# Fitting a minibinder to a nuclear transport factor 2 family protein

How does a small helical protein grip a surface that mixes oily side chains, negative charge and exposed backbone? That is the problem posed by this site on a nuclear transport factor 2 family protein from Sphingomonadales.

Target sequence, possibly one domain of the protein: MGRQETALMVLGEIKTGAIDPARFEPDGIWWSNAGFSLSIAEFNGLLGLLHEQTEAGIAVTPGRVLEVDDTVVIEATSHAMLRNGTRYDNRYAFLFRFEDEVLSEVREYSDTAHVFQTFDLQT

Starting binder, 66 residues: SMTIKEKLEAAIALLKMRIGYYAQQLEENGGDDDDDEDDEKIIKKLRMLLAMLKSLVKKVEEEEEN

A model of the two together, with the target as the first chain:
């Protein structure tokens, strides 16, 4: 499976509530422009918490796809209806960094305030 | 429903988000007033809690292997 196809599969898996950790190196990370980095297990924990609050998951729609060297860049939007009746709509740039054909890092640039304003994230 | 491990991983993720928030505020303020000292104490406390949660994840993983 090519690098662009792998990146698109990861974005498609978000709607299911968990991404496949096998696509990543064991120490692979997901970084956010909100200033934190997560292991893939931690990311799936967070994604699961968000997913449980939605009617049908967070649907990510990819737009422009670019590849330079070991990095695939995907512009995207997302949409979800929450069980509490609220809408969630976000905009992204994702940078998928590969070591050979395996993901080492995803960098997510998004409207991070919108996530906090929409989902219940209290522990 | 989420397993105990999944709940711990989610809690770790949320804690990392809060640490990132305070660390960004500390950088923006330049680290030279009383509010920055309080933020540094909060970050230290949150990092201690993070270490405890990571230790719990390891114990859960060890029990699953047995």
């Amino acid at each position: 499976m090519g690098r662009q196809e792998t990146a698109l599969m990861v974005l498609g898996e978000i709607k299911t509530g968990a991404i496949d950790p096998a696509r990543f190196e064991p120490d692979g990370i997901w970084w956010s422009n909100a200033g934190f980095s997560l292991s893939i297990a931690e990311f799936n924990g967070l994604l699961g918490l968000l997913h449980e609050q939605t009617e049908a998951g967070i649907a990510v729609t990819p737009g422009r796809v670019l590849e330079v060297d070991d990095t695939v860049v995907i512009e995207a939007t997302s949409h979800a209806m929450l069980r509490n009746g609220t809408r969630y709509d976000n905009r992204y740039a994702f940078l998928f960094r590969f070591e050979d054909e395996v993901l080492s890092e995803v960098r997510e640039y998004s409207d991070t305030a919108h996530v906090f304003q929409t989902f219940d994230l209290q522990t | 429903s989420m397993t105990i491990k999944e709940k711990l991983e989610a809690a770790i993720a949320l804690l990392k988000m809060r640490i990132g928030y305070y660390a960004q505020q500390l950088e923006e303020n330049g680290g030279d007033d009383d509010d920055d000292e309080d933020d540094e104490k909060i970050i230290k406390k949150l990092r201690m809690l993070l270490a405890m949660l990571k230790s719990l994840v390891k114990k859960v993983e060890e029990e699953e292997e047995n």

The binder's first helix lies across the target's hydrophobic Phe36, Leu38, Leu46, Leu49, Phe116 and Leu121, with the acidic Glu42 alongside. All structures and binding outcomes here are computed, and none is measured.

Each candidate adds mutations to the parent sequence, the best design so far, which changes only where stated. Mutations always belong to the binder.

## 1. L14I+K41R

Problem: Binder Leu14 rests against target Leu49, Leu121 and Thr123, while Lys41, on the binder's second helix, makes no lasting contact. Should you prioritize L14I+K41R?

Solution: There is no particular reason to; predicted binding is about unchanged. Ile14 keeps target Leu121 and Thr123 but loses Leu49, and Arg41 stays unengaged. Both conservative mutations seem tolerated.

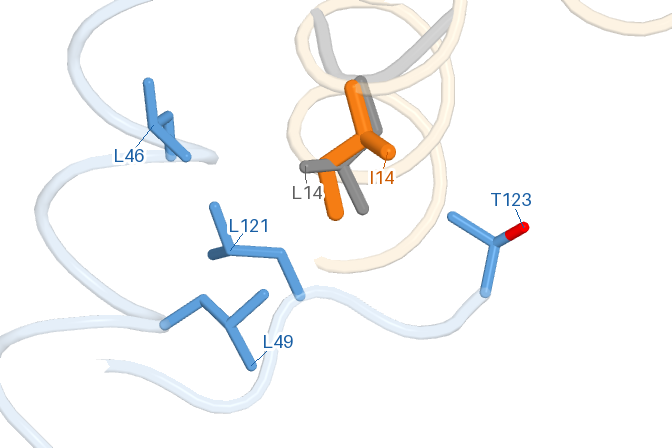
L14I, with the old side chain gray, the new one orange, and target Leu46, Leu49, Leu121 and Thr123 blue. The close-ups each come from a single predicted structure, whose polar contacts are dashed; the discussion ignores those that don't recur across predictions.

## 2. E9V+A13H

Problem: Binder Glu9 touches target Ala41 and the like-charged Glu42, and Ala13 meets target Leu38 and Glu42. True or false: E9V+A13H and the parent sequence bind about equally?

Solution: False; predicted binding is far worse. The candidate cannot be placed reliably. Histidine may be too bulky for alanine's space, outweighing any relief of charge repulsion.

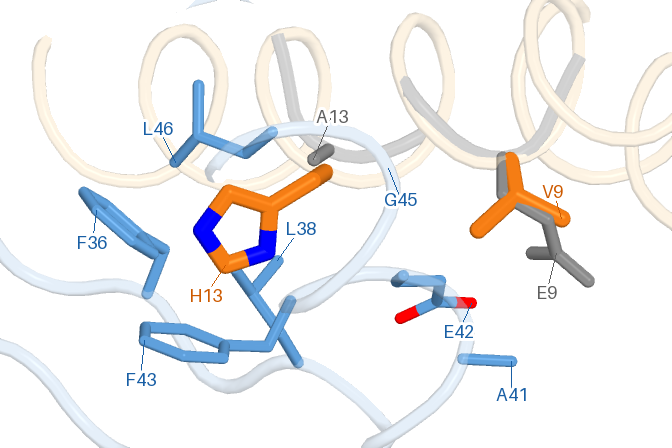
E9V+A13H overlaid on the parent's pose, near target Leu38, Ala41 and Glu42.

## 3. M17K+G20Q

Problem: Binder Met17 nestles among target Phe36, Leu46 and Phe116, while Gly20 grazes target Ala34 and Gly35. If we make M17K+G20Q, do we lose affinity?

Solution: Yes, predicted affinity falls sharply, and no dependable arrangement emerges. Burying lysine's charge among oily groups is probably costly, and glutamine may crowd the target.

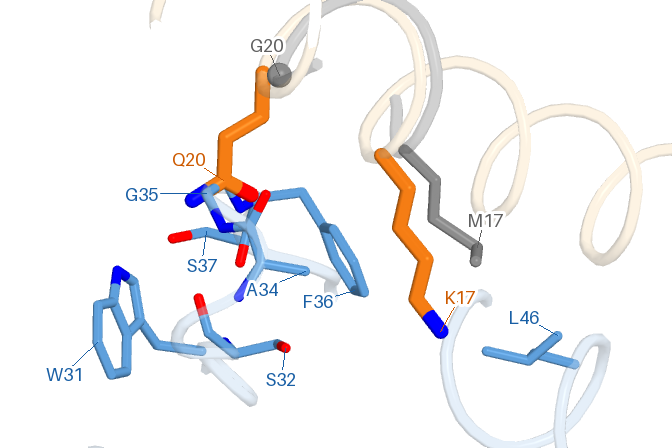
M17K+G20Q overlaid on the parent's pose, near target Gly35, Phe36 and Leu46.

## 4. E9N+G20A

Problem: Binder Glu9 lies against target Ala41 and Glu42, and Gly20 scarcely reaches target Ala34 and Gly35. Does E9N+G20A deserve priority?

Solution: Yes, predicted binding rises, and both mutations enter the parent sequence. Asn9 keeps the same neighbours without the like charge, while Ala20 settles onto target Gly35 and Phe36. Reduced repulsion, the added methyl contact or alanine's preference for helices could each contribute.

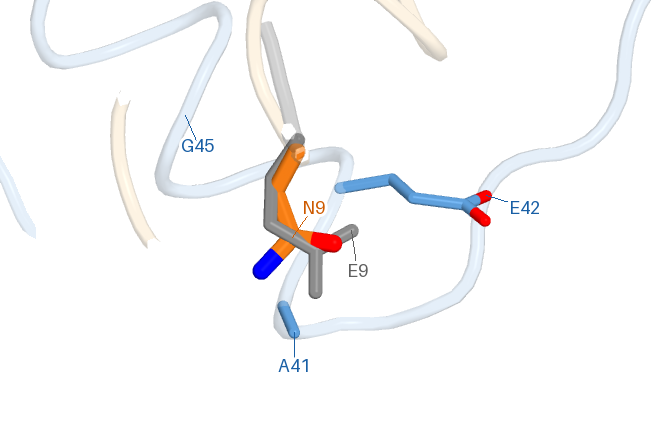
E9N beside target Ala41, Glu42 and Gly45.

## 5. A10V+A13K

Problem: Binder Ala10 contacts target Gly45 and Leu49, and Ala13 contacts target Leu38 and Glu42. True or false: A10V+A13K binds about as well as the parent sequence?

Solution: False; it is predicted to bind far worse, with no trustworthy placement. Larger side chains plausibly hold the helix off the target, even though lysine could complement a nearby acid.

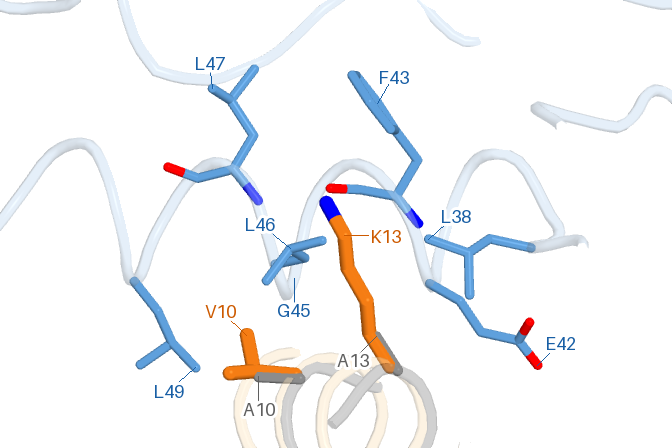
A10V+A13K overlaid on the parent's pose, near target Leu38, Glu42, Gly45 and Leu49.

## 6. A10E+R18Q

Problem: Binder Ala10 sits on target Gly45 and Leu49, while Arg18 brushes target Leu121, Gln122 and Thr123. Does A10E+R18Q cost affinity?

Solution: Yes, computed affinity drops steeply. The binder shifts, neither new residue holds a contact, and its Asn9 loses target Glu42. Glutamate is probably too large and polar for this close approach.

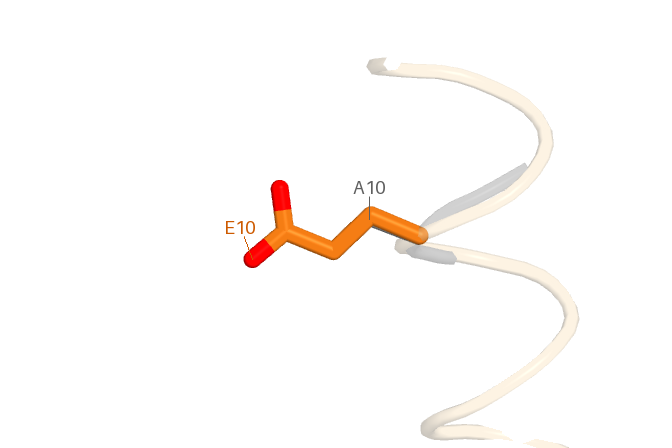
A10E, with the old binder overlaid on the new pose and no target residue near enough to draw.

## 7. L14I+K16V

Problem: Binder Leu14 touches target Leu49, Leu121 and Thr123. Binder Lys16 hydrogen-bonds to the target's Ser37 backbone, leans on its Leu38 and forms a salt bridge with its Glu42. Should you prioritize L14I+K16V?

Solution: No, predicted binding falls. Val16 touches target Phe36 and Leu38 but cannot supply lysine's polar links, a likely cost. Ile14 loses target Leu121, and binder Ala20 loses target Gly35 and Phe36.

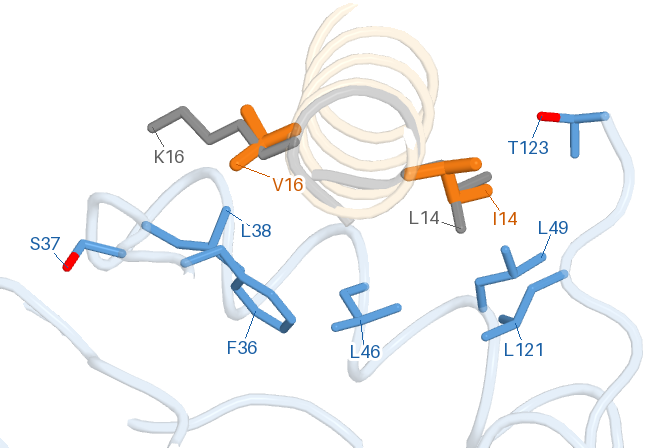
L14I+K16V among target Phe36, Ser37, Leu38, Leu49 and Thr123.

## 8. L14I+A20G

Problem: Binder Leu14 meets target Leu49, Leu121 and Thr123, and Ala20 covers target Gly35 and Phe36. True or false: L14I+A20G leaves binding about the same?

Solution: False; modelled binding is weaker. Ile14 retains only target Leu49, and Gly20 just skims target Gly35. The lost packing apparently outweighs a new hydrogen bond from binder Arg18 to the target's Leu121 backbone.

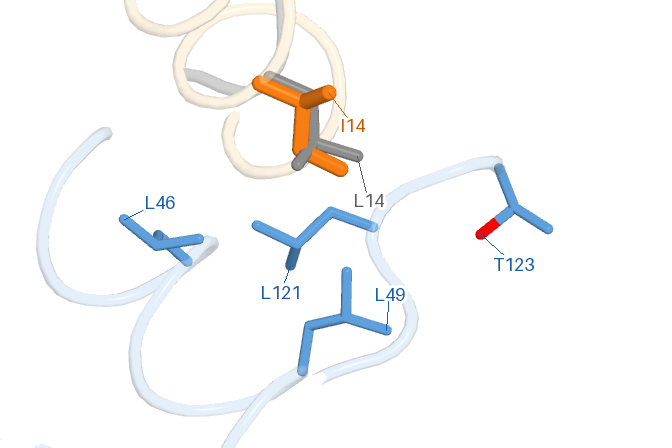
L14I beside target Leu46, Leu49, Leu121 and Thr123.

## 9. A13M+L14H

Problem: Binder Ala13 abuts target Leu38 and Glu42, and Leu14 abuts target Leu49, Leu121 and Thr123. If we make A13M+L14H, do we lose affinity?

Solution: Yes, the predicted loss is large, and the binder's position becomes uncertain. Methionine may overfill a small space, while histidine brings polarity to a mostly oily patch.

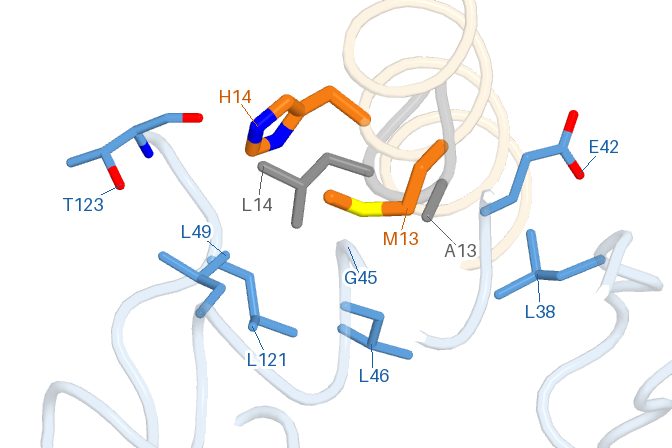
A13M+L14H near target Leu38, Glu42, Leu49 and Leu121.

## 10. I12W+K16M

Problem: Binder Ile12 touches target Glu42, and Lys16 engages target Ser37, Leu38 and Glu42. Is I12W+K16M a candidate to prioritize?

Solution: No, expected binding falls greatly, with no convincing fit. Methionine resembles lysine in length but lacks the charged tip for its salt bridge and hydrogen bond. Tryptophan's bulk may also interfere.

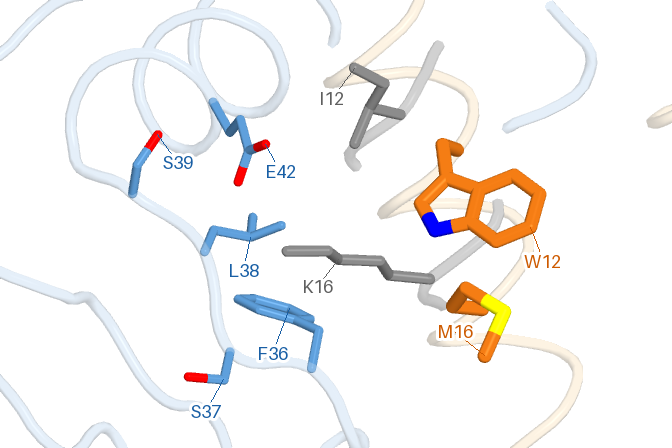
I12W+K16M near target Ser37, Leu38 and Glu42.

## 11. E6Q+A13L

Problem: Binder Glu6 lightly brushes target Gly45, and Ala13 rests on target Leu38 and Glu42. True or false: E6Q+A13L and the parent sequence bind about equally?

Solution: False; predicted binding is far weaker, and the contacts cannot be trusted. Histidine, lysine, methionine and now leucine at position 13 all accompany large losses. None is tested alone, but their differing chemistries point to size as the shared problem.

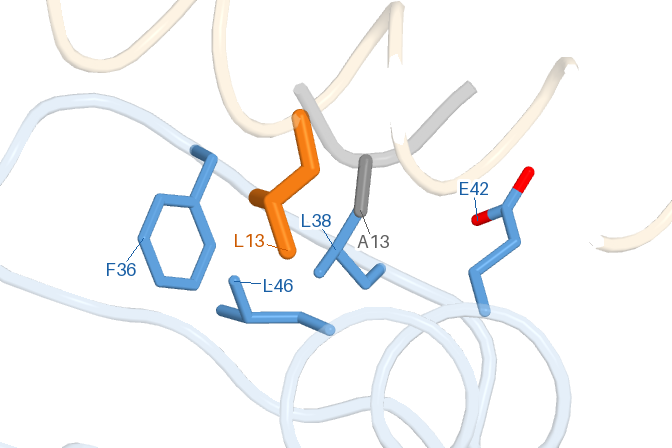
A13L among target Phe36, Leu38, Glu42 and Leu46.

## 12. A20G+E27A

Problem: Binder Ala20 lies on target Gly35 and Phe36, while Glu27, farther along the binder's helix, has no regular partner. Does A20G+E27A cost affinity?

Solution: Yes, predicted affinity falls. Gly20 only grazes target Gly35, and Ala27 remains unengaged. Together with candidate 8, this suggests that the methyl group of Ala20 matters.

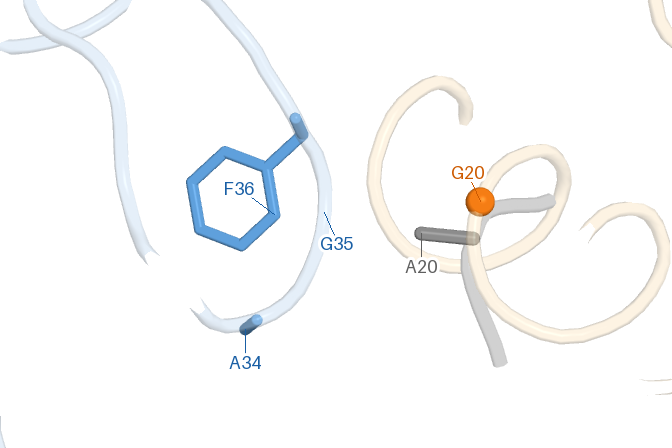
A20G beside target Ala34, Gly35 and Phe36.

## 13. R18Y+A20P

Problem: Binder Arg18 skims target Leu121, Gln122 and Thr123, and Ala20 contacts target Gly35 and Phe36. Should you prioritize R18Y+A20P?

Solution: No, predicted binding falls sharply. Tyr18 gains contact with target Phe116 and Leu121 and hydrogen-bonds to the latter's backbone, but Pro20 hardly reaches target Gly35. Proline lacks the backbone hydrogen that a helix needs, so distortion may overwhelm anything tyrosine adds.

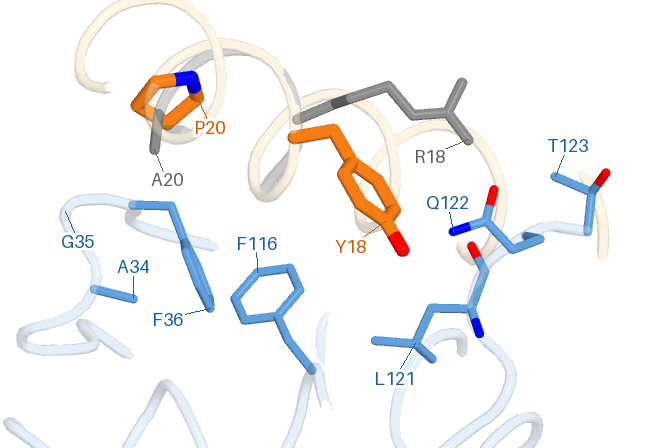
R18Y+A20P near target Gly35, Phe36, Phe116 and Leu121.

## 14. A10F+M17Y

Problem: Binder Ala10 touches target Gly45 and Leu49, and Met17 reaches target Phe36, Leu46 and Phe116. True or false: A10F+M17Y roughly matches the parent sequence in binding?

Solution: False; computed binding is far worse, with no clear way to dock. Rigid rings probably fit poorly where a small alanine and a flexible methionine sit, though either mutation could dominate.

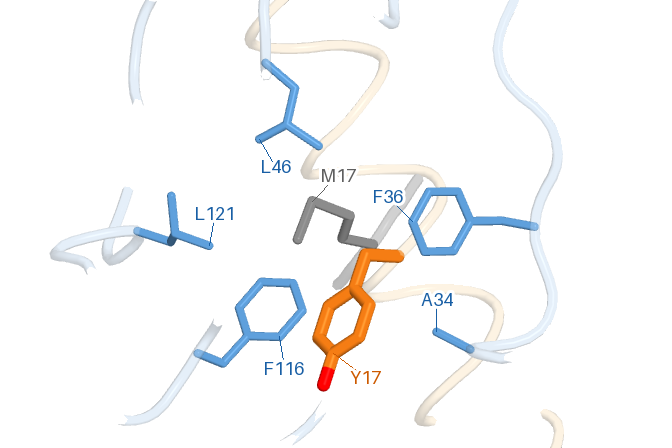
M17Y among target Phe36, Leu46, Phe116 and Leu121.

## 15. L14W+K16D

Problem: Binder Leu14 contacts target Leu49, Leu121 and Thr123, and Lys16 links to target Ser37, Leu38 and Glu42. If we make L14W+K16D, do we lose affinity?

Solution: Yes, a large loss is predicted, and placement is unreliable. Aspartate would replace attraction to target Glu42 with repulsion, and tryptophan may be too big for leucine's place.

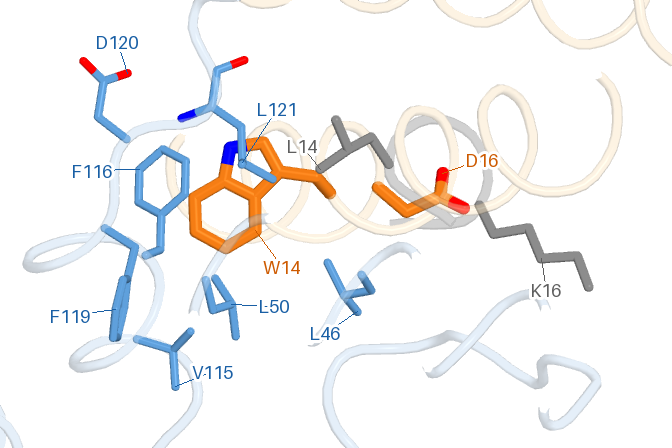
L14W+K16D with target Leu46, Val115, Phe116 and Leu121.

## 16. M2N+L14F

Problem: Met2, in the binder's opening loop, grazes target Gly45, Leu49 and Glu52. Binder Leu14 meets target Leu49, Leu121 and Thr123. Does M2N+L14F deserve priority?

Solution: No, modelled binding weakens. Asn2 holds no lasting contact, and Phe14 keeps only target Leu121. Shape seems to matter alongside hydrophobicity at position 14, although removing methionine may contribute.

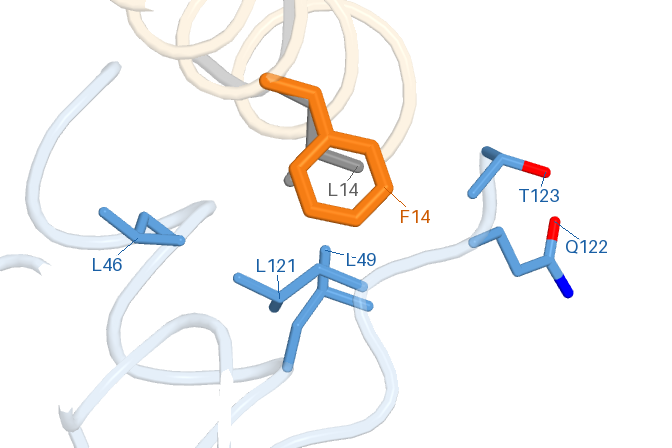
L14F beside target Leu49, Leu121 and Thr123.

## 17. A10G+L14I

Problem: Binder Ala10 rests on target Gly45 and Leu49, and Leu14 on target Leu49, Leu121 and Thr123. True or false: A10G+L14I and the parent sequence bind about equally?

Solution: False; the candidate is predicted to bind better and becomes the parent sequence. Gly10 lightly touches target Glu42, Gly45, Leu46 and Leu49, and Ile14 keeps target Leu121 and Thr123. Binder Met2 now settles against target Gly45, Gly48 and Leu49. Removing a methyl group may let the helices sit closer. L14I accompanies no gain in earlier candidates, which points toward glycine or the combination.

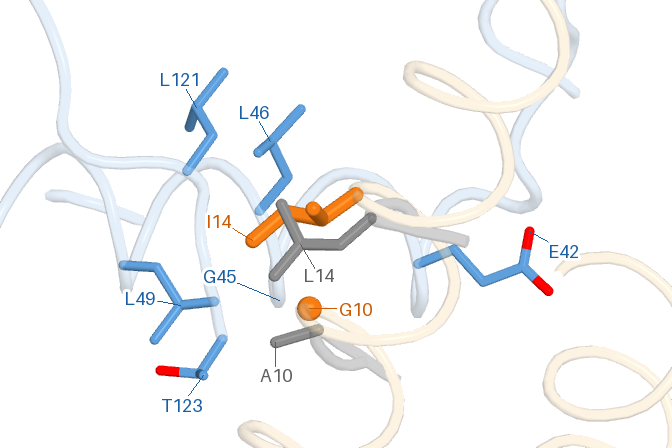
A10G+L14I near target Gly45, Leu49, Leu121 and Thr123.

## 18. A11P+I14E

Problem: Binder Ala11 brushes target Leu49 and Thr123, while Ile14 leans on target Leu121 and Thr123. Does A11P+I14E cost affinity?

Solution: Yes, predicted affinity drops steeply, leaving no credible arrangement. Proline may kink the helix, and glutamate would press a charge against a largely nonpolar surface.

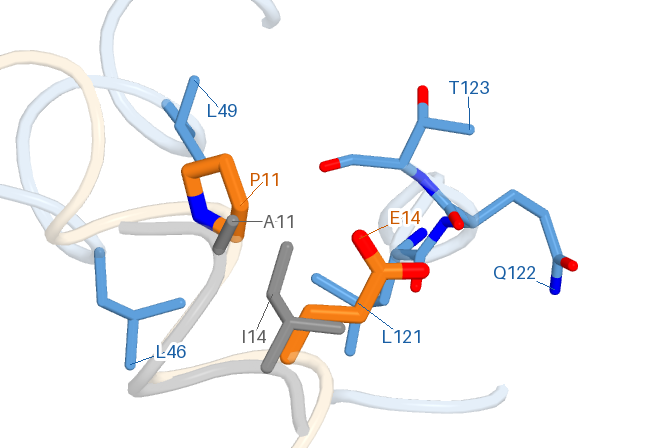
A11P+I14E overlaid on the parent's pose, near target Leu49, Leu121 and Thr123.

## 19. N9E+A11K

Problem: Binder Asn9 touches target Ala41 and Glu42, and Ala11 skims target Leu49 and Thr123. Should you prioritize N9E+A11K?

Solution: There is no particular reason to; predicted binding is about the same. Both positions keep their neighbours, although Glu9 again puts like charge near target Glu42 and binder Met2 loses target Glu52. This hints that G20A matters more than E9N in candidate 4, unless Lys11 compensates here.

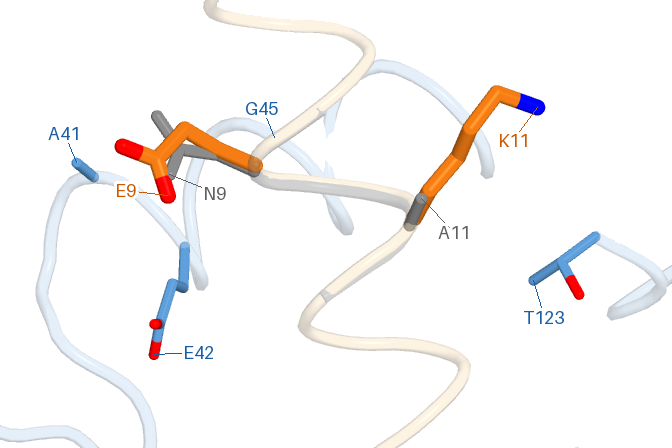
N9E+A11K near target Ala41, Glu42, Gly45 and Thr123.

## What this target wants from a binder

The best design is candidate 17, which carries E9N+A10G+L14I+G20A. It is predicted to bind far better than the start, and its interface is modelled with confidence.

Final binder: SMTIKEKLNGAIAILKMRIAYYAQQLEENGGDDDDDEDDEKIIKKLRMLLAMLKSLVKKVEEEEEN

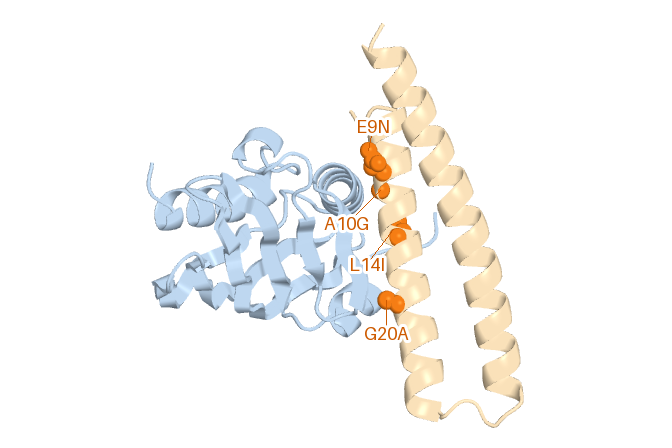
The final complex, with the target pale blue, the binder pale orange and side chains that differ from the start as orange spheres.

Because the mutations come in pairs, preferences at single positions are inferences. The predictions favor small residues where the binder's helix approaches the target: glycine at 10 opposite target Gly45, alanine at 13 against target Leu38 and Leu46, and alanine at 20 on target Gly35 and Phe36.

Around these, they favor medium-sized hydrophobic side chains: methionine at 17 for target Phe36, Leu46 and Phe116, and isoleucine or leucine at 14 for target Leu121 and Thr123. Binder Met2 extends the contact along the target's helix. Lysine is favored at 16, where it reaches the target's Ser37 backbone and Glu42, an acid that binder Ile12 also touches. Position 9 appears to accept asparagine or glutamate.

The predictions argue against enlarging positions 10 and 13, placing charges or aromatic rings at 14 and 17, giving up Lys16, or putting proline into the contact helix.